# Side-chain swaps in an antibody Fv against a Ruminococcus helix-turn-helix

The target is a helix-turn-helix protein from Ruminococcus, possibly a single domain of it.

Target sequence: MIAKRLKEARKKAKLSQEKVAELLNTSRSNISKYENGNANPDLDIFAELCKIYNVSADEILGIERETYTNNYNISSHDNSTQNININNK

Starting Fv: VH: EVQLVESGGGLVQPGGSLRLSCAASGFTFSRYMMTWVRQAPGKGLEWVSVIRSSGSTNYADSVKGRFTISRHNSKNTLFLQMNSLRAEDTAVYYCARGMLVTPMDVWGQGTTVTVSS VL: DIQMTQSPSSLSASVGDRVTITCRASQSVKHRLNWYQQKPGKAPKLLIFAVDLLDTGAPSRFSGSGSGTDFTLTISSLQPEDFATYYCQQNNRNSPSTFGQGTKLEIK

Structure prediction before any mutation:
């Protein structure tokens, strides 16, 4: 749940809800609503939260990223065209 | 990679005009606020103007009424129209992107404006 | 406008020294105080935002502290690459933003 991950990220950063609210020009009540699931931050607020907490947006959104292996089949004769294959597991 | 590239600087006489451009790449331009900061030769940094993602703007008192900041989101370009230029406007002009908490987290390398007879 | 005054204007220090630079605002800027590093011929680089939050990629030897009107940038153990000019900047929600006049740090 995004709300739980936001709360955990704030606590890891050792920031109070009050300080985060002041930085974002919002109320502590709004920060609390984001953290208990009673409201979603808009994308601008969400990006600021990720910056303040020093976390990736993917981590908070619960998006897993796989390491991609780039397989090139590169024809290198004269005017070669490269084929780039990106594999997901 | 995030990049900002300024252009449009040059030599201009007092009372003249220049238009600076800042080409942005590697990020979603329309979501960021954009700022112009200048630095006169041998001097410190001076904040000039900001334009927010909403389109709202603010200016330093020293340039208010003479400079106009604008953006073209579909072309990823920030502008500074500079009119009624004075010798004290001589500086390197930087563009920078930011958000509310980090208003200038990435900077361009600057373009030089010289206002001289 | 809010005036930002840095002290000292310049200093020299040796590698390994602990260095402090101060910044004073003419009125409270709350937590909207940032620090930038600028090396000769280069654009400034963000080091610290919101008084004490280290920007990603900035070395951990840099730290910030302070509140209200009085702020400090600290380098815990000076390195040769820290030769630069340092600027504080207030970005209270209201424009205009302002910078301090800068502190030039020279390495002996």
């Amino acid at each position: 749940m995004i709300a739980k991950r936001l709360k955990e990220a704030r606590k890891k950063a050792k920031l109070s809800q009050e300080k985060v609210a002041e930085l974002l020009n919002t109320s502590r009540s709004n920060i609390s609503k984001y953290e208990n699931g009673n409201a979603n931050p808009d994308l601008d607020i969400f990006a600021e939260l990720c910056k303040i907490y020093n976390v990736s947006a993917d981590e908070i959104l619960g998006i897993e990223r796989e390491t991609y292996t780039n397989n090139y089949n590169i024809s290198s004769h004269d005017n070669s065209t490269q084929n780039i294959n990106i594999n997901n597991k | 990679e995030v990049q900002l590239v300024e252009s449009g600087g040059g030599l201009v006489q007092p009372g003249g005009s220049l238009r600076l451009s800042c080409a942005a790449s590697g990020f979603t331009f329309s979501r960021y606020m954009m700022t112009w900061v200048r630095q006169a030769p041998g001097k410190g940094l001076e904040w000039v103007s900001v334009i927010r993602s909403s389109g709202s703007t603010n200016y330093a008192d020293s340039v208010k009424g003479r400079f106009t900041i604008s953006r073209h989101n579909s072309k990823n370009t920030l502008f500074l129209q500079m009119n009624s230029l004075r010798a004290e406007d001589t500086a390197v002009y930087y563009c920078a992107r930011g958000m509310l908490v980090t208003p200038m987290d990435v900077w361009g390398q600057g373009t030089t404006v010289t206002v001289s007879s | 406008d809010i005036q930002m005054t840095q002290s000292p204007s310049s200093l020299s220090a040796s590698v390994g020294d602990r260095v402090t630079i101060t910044c004073r605002a003419s009125q409270s800027v709350k937590h909207r105080l940032n620090w930038y590093q600028q090396k000769p011929g280069k654009a400034p680089k963000l080091l610290i935002f919101a008084v004490d939050l280290l920007d990603t990629g900035a070395p951990s030897r840099f730290s910030g502290s302070g509140s209200g009107t009085d702020f400090t940038l600290t380098i815990s153990s000076l390195q040769p690459e820290d030769f630069a000019t340092y600027y504080c900047q207030q970005n209270n929600r209201n424009s205009p933003s302002t910078f301090g006049q800068g502190t030039k740090l020279e390495i002996k």

All structures and binding effects here come from model predictions, and none is an experimental measurement.

## Step 1: H:V101A, L:L53I, L:R93Q

H:V101 in CDR-H3 touches L23, E48 and I52, with a backbone hydrogen bond to E48. (H: and L: mark the heavy and light chains, each numbered sequentially; unprefixed residues are the target's.) L:L53 in CDR-L2 grazes I52, and L:R93 in CDR-L3 rests against N25.

Together the swaps are predicted to improve binding, and this becomes the parent sequence. H:A101 keeps the backbone bond and the I52 contact, L:I53 reaches L15, and L:Q93 has no steady partner here. H:D105 gains a salt bridge to K51. A smaller residue at H:101 may let the loop settle better, though no swap is tested alone.

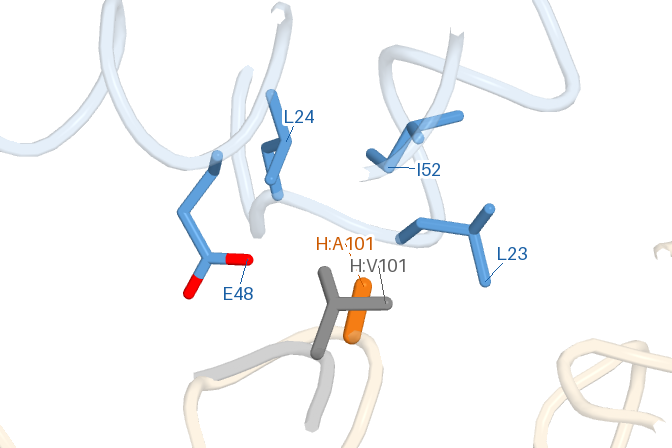
H:V101A beside L23, L24, E48 and I52, with the old side chain gray, the new one orange and target residues blue. Here and below, any dashes link polar atoms that lie close in one sampled model; only those that persist from model to model count as bonds in the text.

## Step 2: H:A101M, L:K30R, L:F49E

H:A101 and the framework residue L:F49 both touch I52, while L:K30 in CDR-L1 lies against E22.

The variant is far inferior by the score, and the model cannot place it reliably. Methionine may crowd the space alanine fits, and glutamate puts a charge beside the hydrophobic I52.

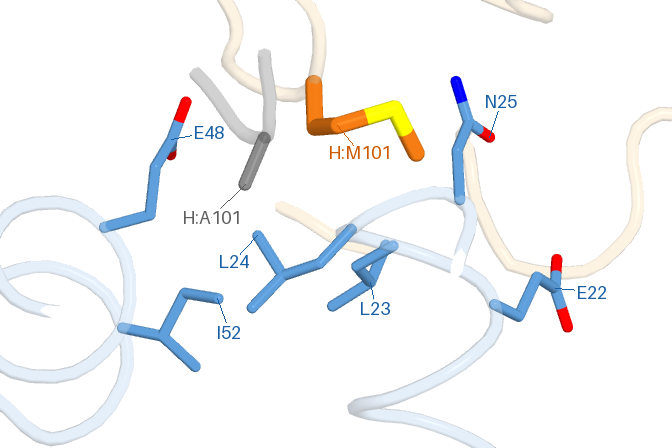
H:A101M laid onto the parent's pose, near E22, L23, E48 and I52.

## Step 3: H:R31G, L:F49M, L:T56K

H:R31 in CDR-H1 forms a salt bridge with D44, L:F49 contacts I52, and L:T56 in CDR-L2 hydrogen-bonds to N54.

Predicted binding is much weaker, with no dependable arrangement of the complex. Losing a charge pair and an aromatic ring could both contribute, as could adding a lysine near K51.

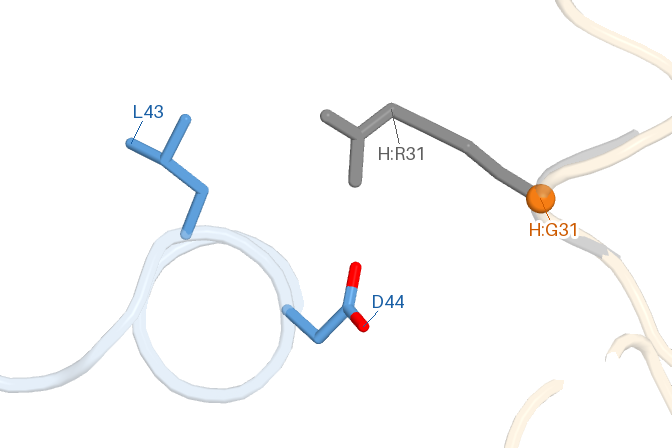
H:R31G superimposed on the parent's pose, with L43 and D44.

## Step 4: H:L100Q, L:K30D, L:R32W

H:L100 in CDR-H3 touches L24 and N25, and its backbone bonds to E48. In CDR-L1, L:K30 meets E22, while L:R32 hydrogen-bonds to N25 and the backbone of E22 and L23.

The combination is predicted to be strongly deleterious, and its docking is uncertain. Aspartate may repel E22, tryptophan cannot reproduce arginine's spread of hydrogen bonds, and glutamine is a more polar partner for L24.

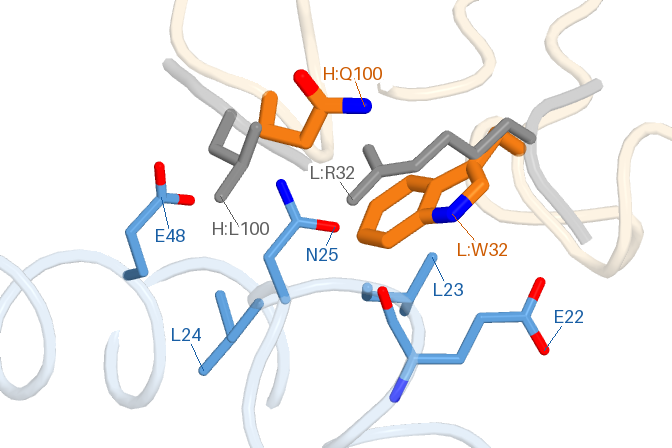
H:L100Q and L:R32W on the parent's pose, around E22, L23, L24, N25 and E48.

## Step 5: L:H31A, L:R32T

L:H31 lies against K19 and E22 and hydrogen-bonds to E22. Its neighbor L:R32 bonds to E22, L23 and N25.

This pair is predicted to impair binding severely. L:A31 touches K19 and L23 and keeps a backbone bond to E22, but the side-chain bond is gone, and L:T32 has no lasting contact. Both replacements are probably too short to serve the polar groups at this helix end.

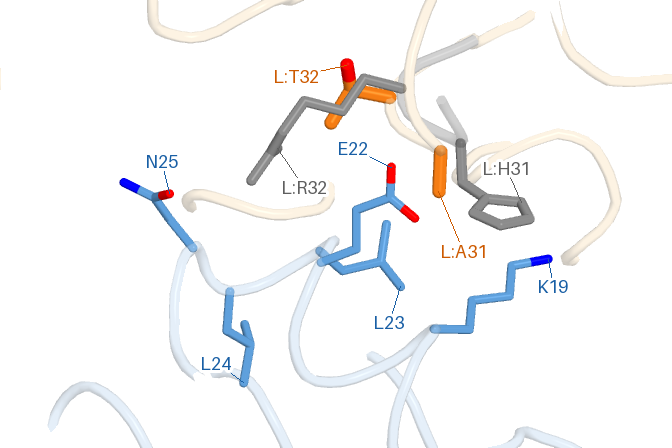
L:H31A and L:R32T facing K19, E22, L23, L24 and N25.

## Step 6: H:D105E, L:V51A

H:D105 in CDR-H3 is salt-bridged to K51. L:V51 in CDR-L2 has no steady target contact.

The variant is superior by the score and becomes the parent sequence. H:E105 keeps the bridge, and L:A51 stays out of contact. H:M99 now touches K51 and H:L100 touches E48, although the backbone bonds from H:A101 to E48 and from L:R32 to L23 drop out. Glutamate's extra reach may give CDR-H3 room to adjust, but L:V51A could also act indirectly.

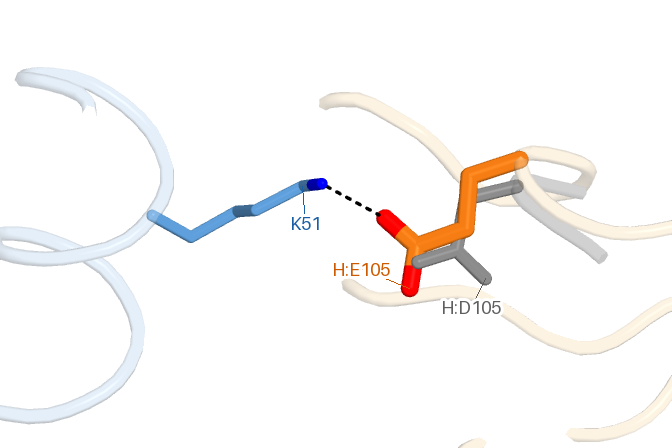
H:D105E next to K51.

## Step 7: H:M33P, H:T102I, L:S97W

H:T102 in CDR-H3 rests against K51. Neither H:M33 in CDR-H1 nor L:S97 in CDR-L3 holds a target contact.

The new sequence is predicted to bind more tightly and takes over as parent. H:I102 stays against K51, H:A101 regains its backbone bond to E48, and L:D55 bridges to K51. Isoleucine plausibly suits the hydrocarbon stem of that lysine. H:P33 and L:W97 remain off the target, so any contribution from them is presumably through loop shape.

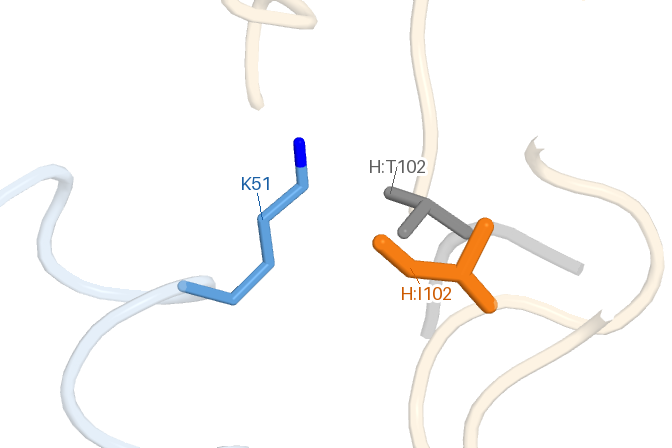
H:T102I alongside K51.

## Step 8: H:A101S, L:A50H

H:A101 sits against I52 and bonds to E48 through its backbone. L:A50 in CDR-L2 touches L23 and makes a backbone bond to K19.

The score puts this variant far below the parent, and its binding mode is unresolved. Both alanines face hydrophobic side chains, so a hydroxyl or a bulky polar ring may be hard to accommodate.

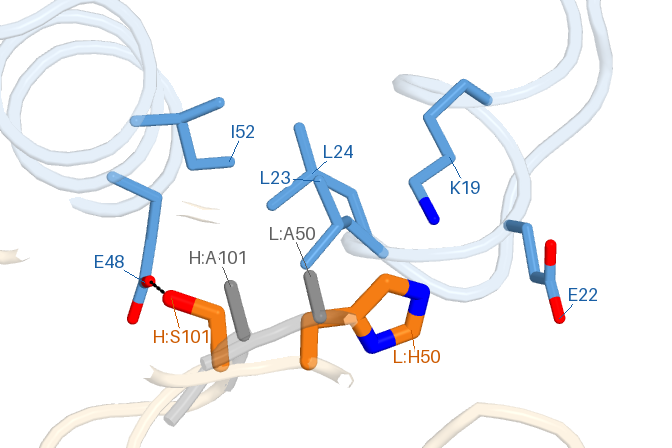
H:A101S and L:A50H among K19, E22, L23, L24, E48 and I52.

## Step 9: H:L100I, L:D52M, L:I53V

H:L100 contacts L24 and E48. In CDR-L2, L:D52 forms a salt bridge with K19 and L:I53 touches L15.

A large loss of binding is predicted. H:I100 preserves the leucine's contacts, but L:M52 lies against L15 with no bridge, and L:V53 shifts to I52. L:H31 also loses its hold on E22. The light-chain changes look the likelier cause, since new hydrophobic contacts may not repay the lost polar ones.

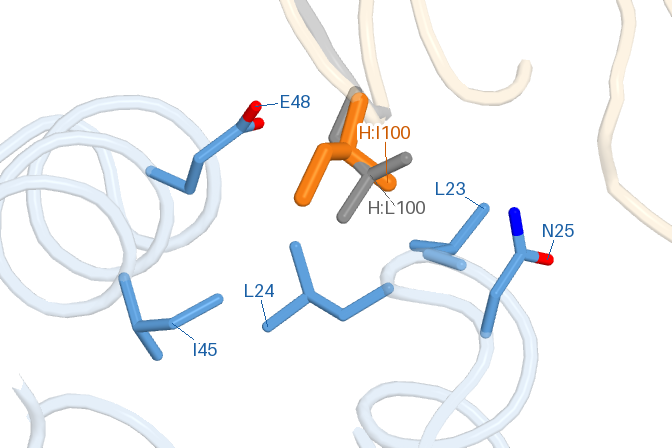
H:L100I with L23, L24, N25, I45 and E48.

## Step 10: H:I102W, L:V29L, L:D52E

H:I102 lies along K51, L:V29 in CDR-L1 only brushes E22, and L:D52 pairs with K19.

These swaps are predicted to be highly deleterious, and no trustworthy pose emerges. All three enlarge a side chain, so crowding is plausible, even though L:D52E conserves the charge.

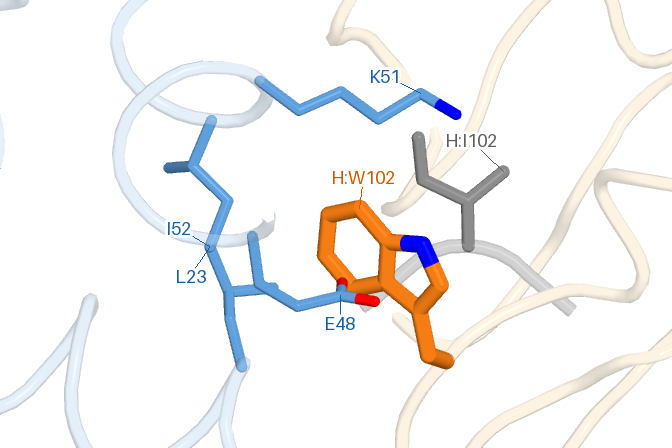
H:I102W near L23, E48, K51 and I52.

## Step 11: H:L100D, H:I102R, L:R32P

H:L100 touches L24 and E48, H:I102 touches K51, and L:R32 bonds to N25 and the E22 backbone.

The variant is predicted to bind far more weakly, and its position on the target is unclear. Aspartate near E48 and arginine near K51 would each bring like charges together, while proline has no hydrogen-bond donor to offer.

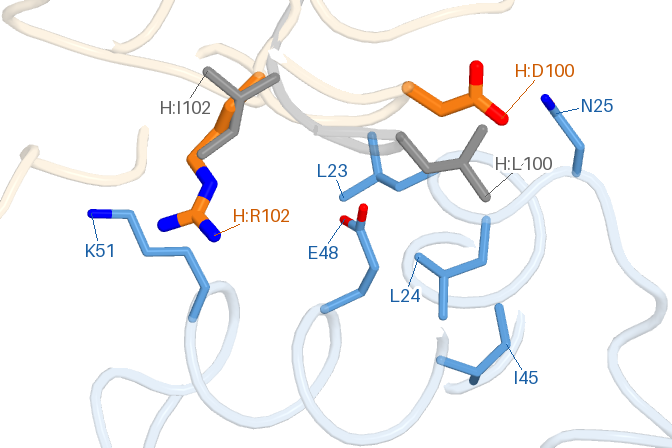
H:L100D and H:I102R overlaid on the parent's pose, with L24, N25, E48 and K51.

## Step 12: H:L100F, L:H31E, L:I53F

H:L100 rests on L24 and E48, L:H31 touches K19 and bonds to E22, and L:I53 meets L15.

By the score this is much inferior, and the modelled complex is unreliable. Glutamate probably repels E22, and the rigid rings may fit poorly where aliphatic side chains sat.

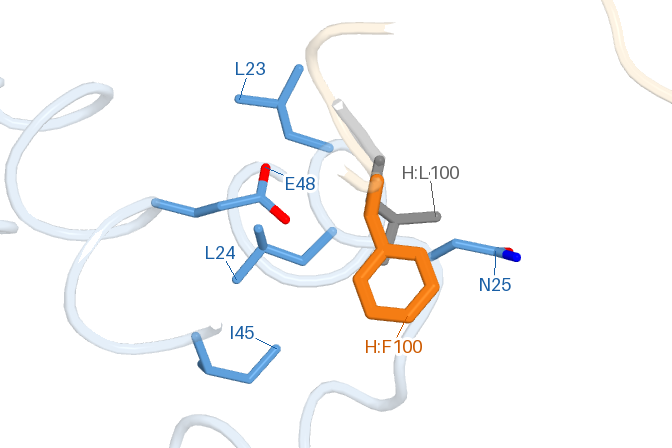
H:L100F beside L23, L24, N25, I45 and E48.

## Step 13: H:L100R, L:A50W

H:L100 sits by L24 and E48, and L:A50 touches L23 with its backbone bonded to K19.

The pair is predicted to impair binding greatly. H:R100 does form salt bridges with D44 and E48, and L:W50 spreads over K19, E22 and L23. However, the backbone bond to K19 disappears, and H:A101 loses I52, L:K30 loses E22 and L:H31 loses K19. The added bulk seems to displace neighbors, a cost that attractive new contacts can hide.

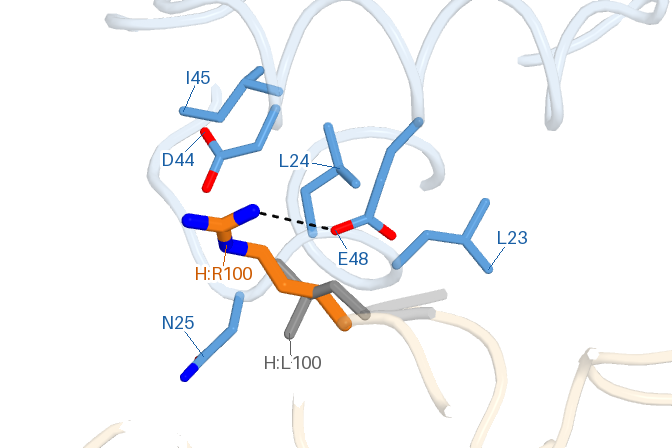
H:L100R with L24, N25, D44, I45 and E48.

## Step 14: L:D52G, L:T56F

L:D52 bridges to K19, and L:T56 hydrogen-bonds to K51 in the current parent.

Binding is predicted to weaken sharply. L:G52 makes no steady contact and L:F56 merely skims N54, so both links to the lysines are gone. L:H31 loosens from E22 and L:I53 leaves L15. As in step 9, removing the L:D52 charge coincides with disruption at L:H31, suggesting that the bridge helps position the light chain.

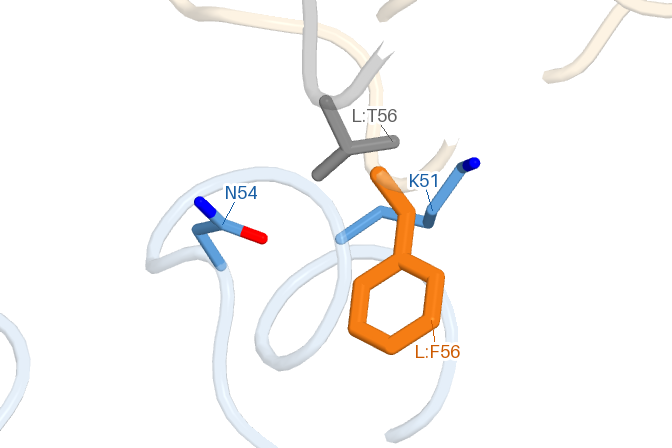
L:T56F near K51 and N54.

## Step 15: H:L100M, H:A101L, H:E105P

The backbones of H:L100 and H:A101 bond to E48, their side chains touch L24 and I52 respectively, and H:E105 pairs with K51.

The prediction is strongly deleterious, with no well-defined complex. Proline removes the salt bridge and may distort CDR-H3, while leucine at H:101 could cause the crowding suspected for methionine in step 2.

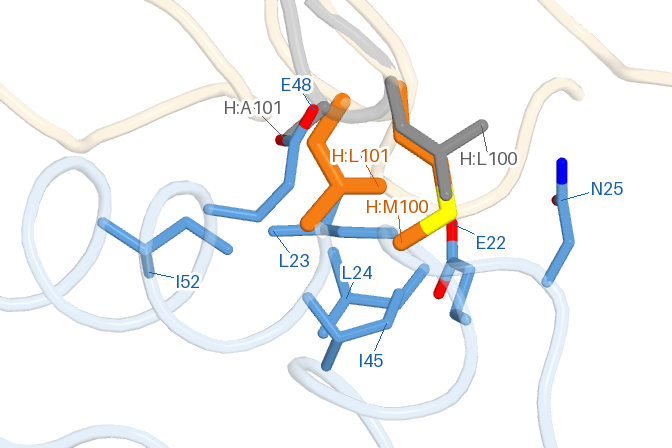
H:L100M and H:A101L placed on the parent's pose, around L23, L24, E48 and I52.

## Step 16: L:R32H, L:T56W

L:R32 hydrogen-bonds to N25 and the E22 backbone, and L:T56 to K51.

The variant is predicted to bind more weakly. L:H32 rests against E22 and L23 without arginine's bonds, and L:W56 touches I84 near the target's C terminus instead of K51. Surface contact appears to be a poor trade for those hydrogen bonds.

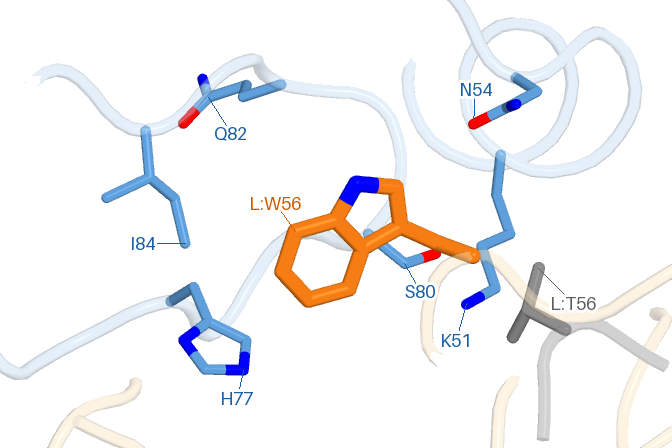
L:T56W with K51, N54, H77, S80, Q82 and I84.

## Step 17: H:L100E, L:I53W, L:T56E

H:L100 contacts L24 and E48, L:I53 contacts L15, and L:T56 bonds to K51.

The result is far inferior by the score, and the model finds no convincing placement. Glutamate at L:56 could in principle pair with K51, but repulsion between H:E100 and E48, or tryptophan's bulk near L15, may outweigh that.

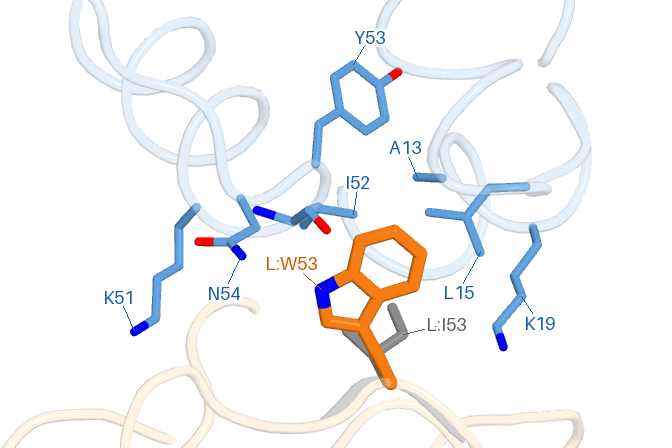
L:I53W laid onto the parent's pose, near L15, K19, K51, I52 and N54.

## Step 18: H:R31G, L:R32H

H:R31 pairs with D44, while L:R32 bonds to N25 and the E22 backbone.

These swaps are predicted to impair binding. H:G31 loses the target, L:H32 again touches E22 and L23 without hydrogen bonds, and L:T56 picks up a bond to N54. L:R32H is the common suspect here and in step 16. The complex stays defined with H:G31, hinting that this swap alone does not explain step 3, although the parent differs.

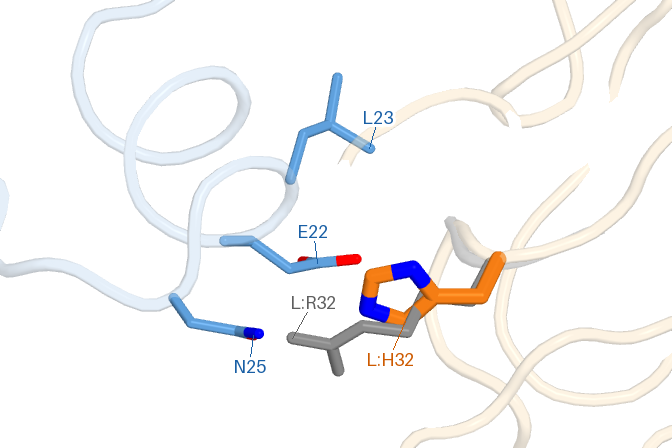
L:R32H beside E22, L23 and N25.

## The final design and what the target wants

The best design is the step 7 sequence, which is far superior to the start by the score and has a confidently predicted interface. It carries H:M33P, H:V101A, H:T102I, H:D105E, L:V51A, L:L53I, L:R93Q and L:S97W.

Final Fv: VH: EVQLVESGGGLVQPGGSLRLSCAASGFTFSRYPMTWVRQAPGKGLEWVSVIRSSGSTNYADSVKGRFTISRHNSKNTLFLQMNSLRAEDTAVYYCARGMLAIPMEVWGQGTTVTVSS VL: DIQMTQSPSSLSASVGDRVTITCRASQSVKHRLNWYQQKPGKAPKLLIFAADILDTGAPSRFSGSGSGTDFTLTISSLQPEDFATYYCQQNNQNSPWTFGQGTKLEIK

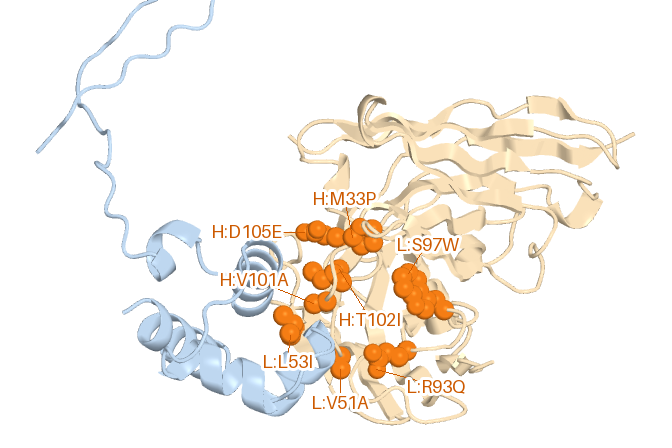
The final complex, with the target pale blue, the binder pale orange and side chains that differ from the start as orange spheres.

Because swaps always come in groups, the preferences at single positions are inferences. Around E48 and K51, the predictions favor a CDR-H3 with leucine at H:100 against L24, alanine at H:101 against I52, and both backbones bonded to E48. They favor isoleucine at H:102 along the stem of K51, with H:E105, L:D55 and L:T56 meeting its charged tip. H:R31 adds a salt bridge to D44.

From K19 to N25, the predictions favor specific polar partners: aspartate at L:52 for K19, histidine at L:31 for E22, and arginine at L:32 for N25 and the E22 backbone. L:Q93 also bonds to N25 in the final model. Nonpolar side chains complete the fit, with L:A50 against L23, L:I53 against L15 and L:F49 against I52.

The predictions disfavor added bulk at H:101 and L:50, acidic residues facing E22 or E48, and giving up the light chain's hydrogen bonds or salt bridges for extra hydrophobic contact.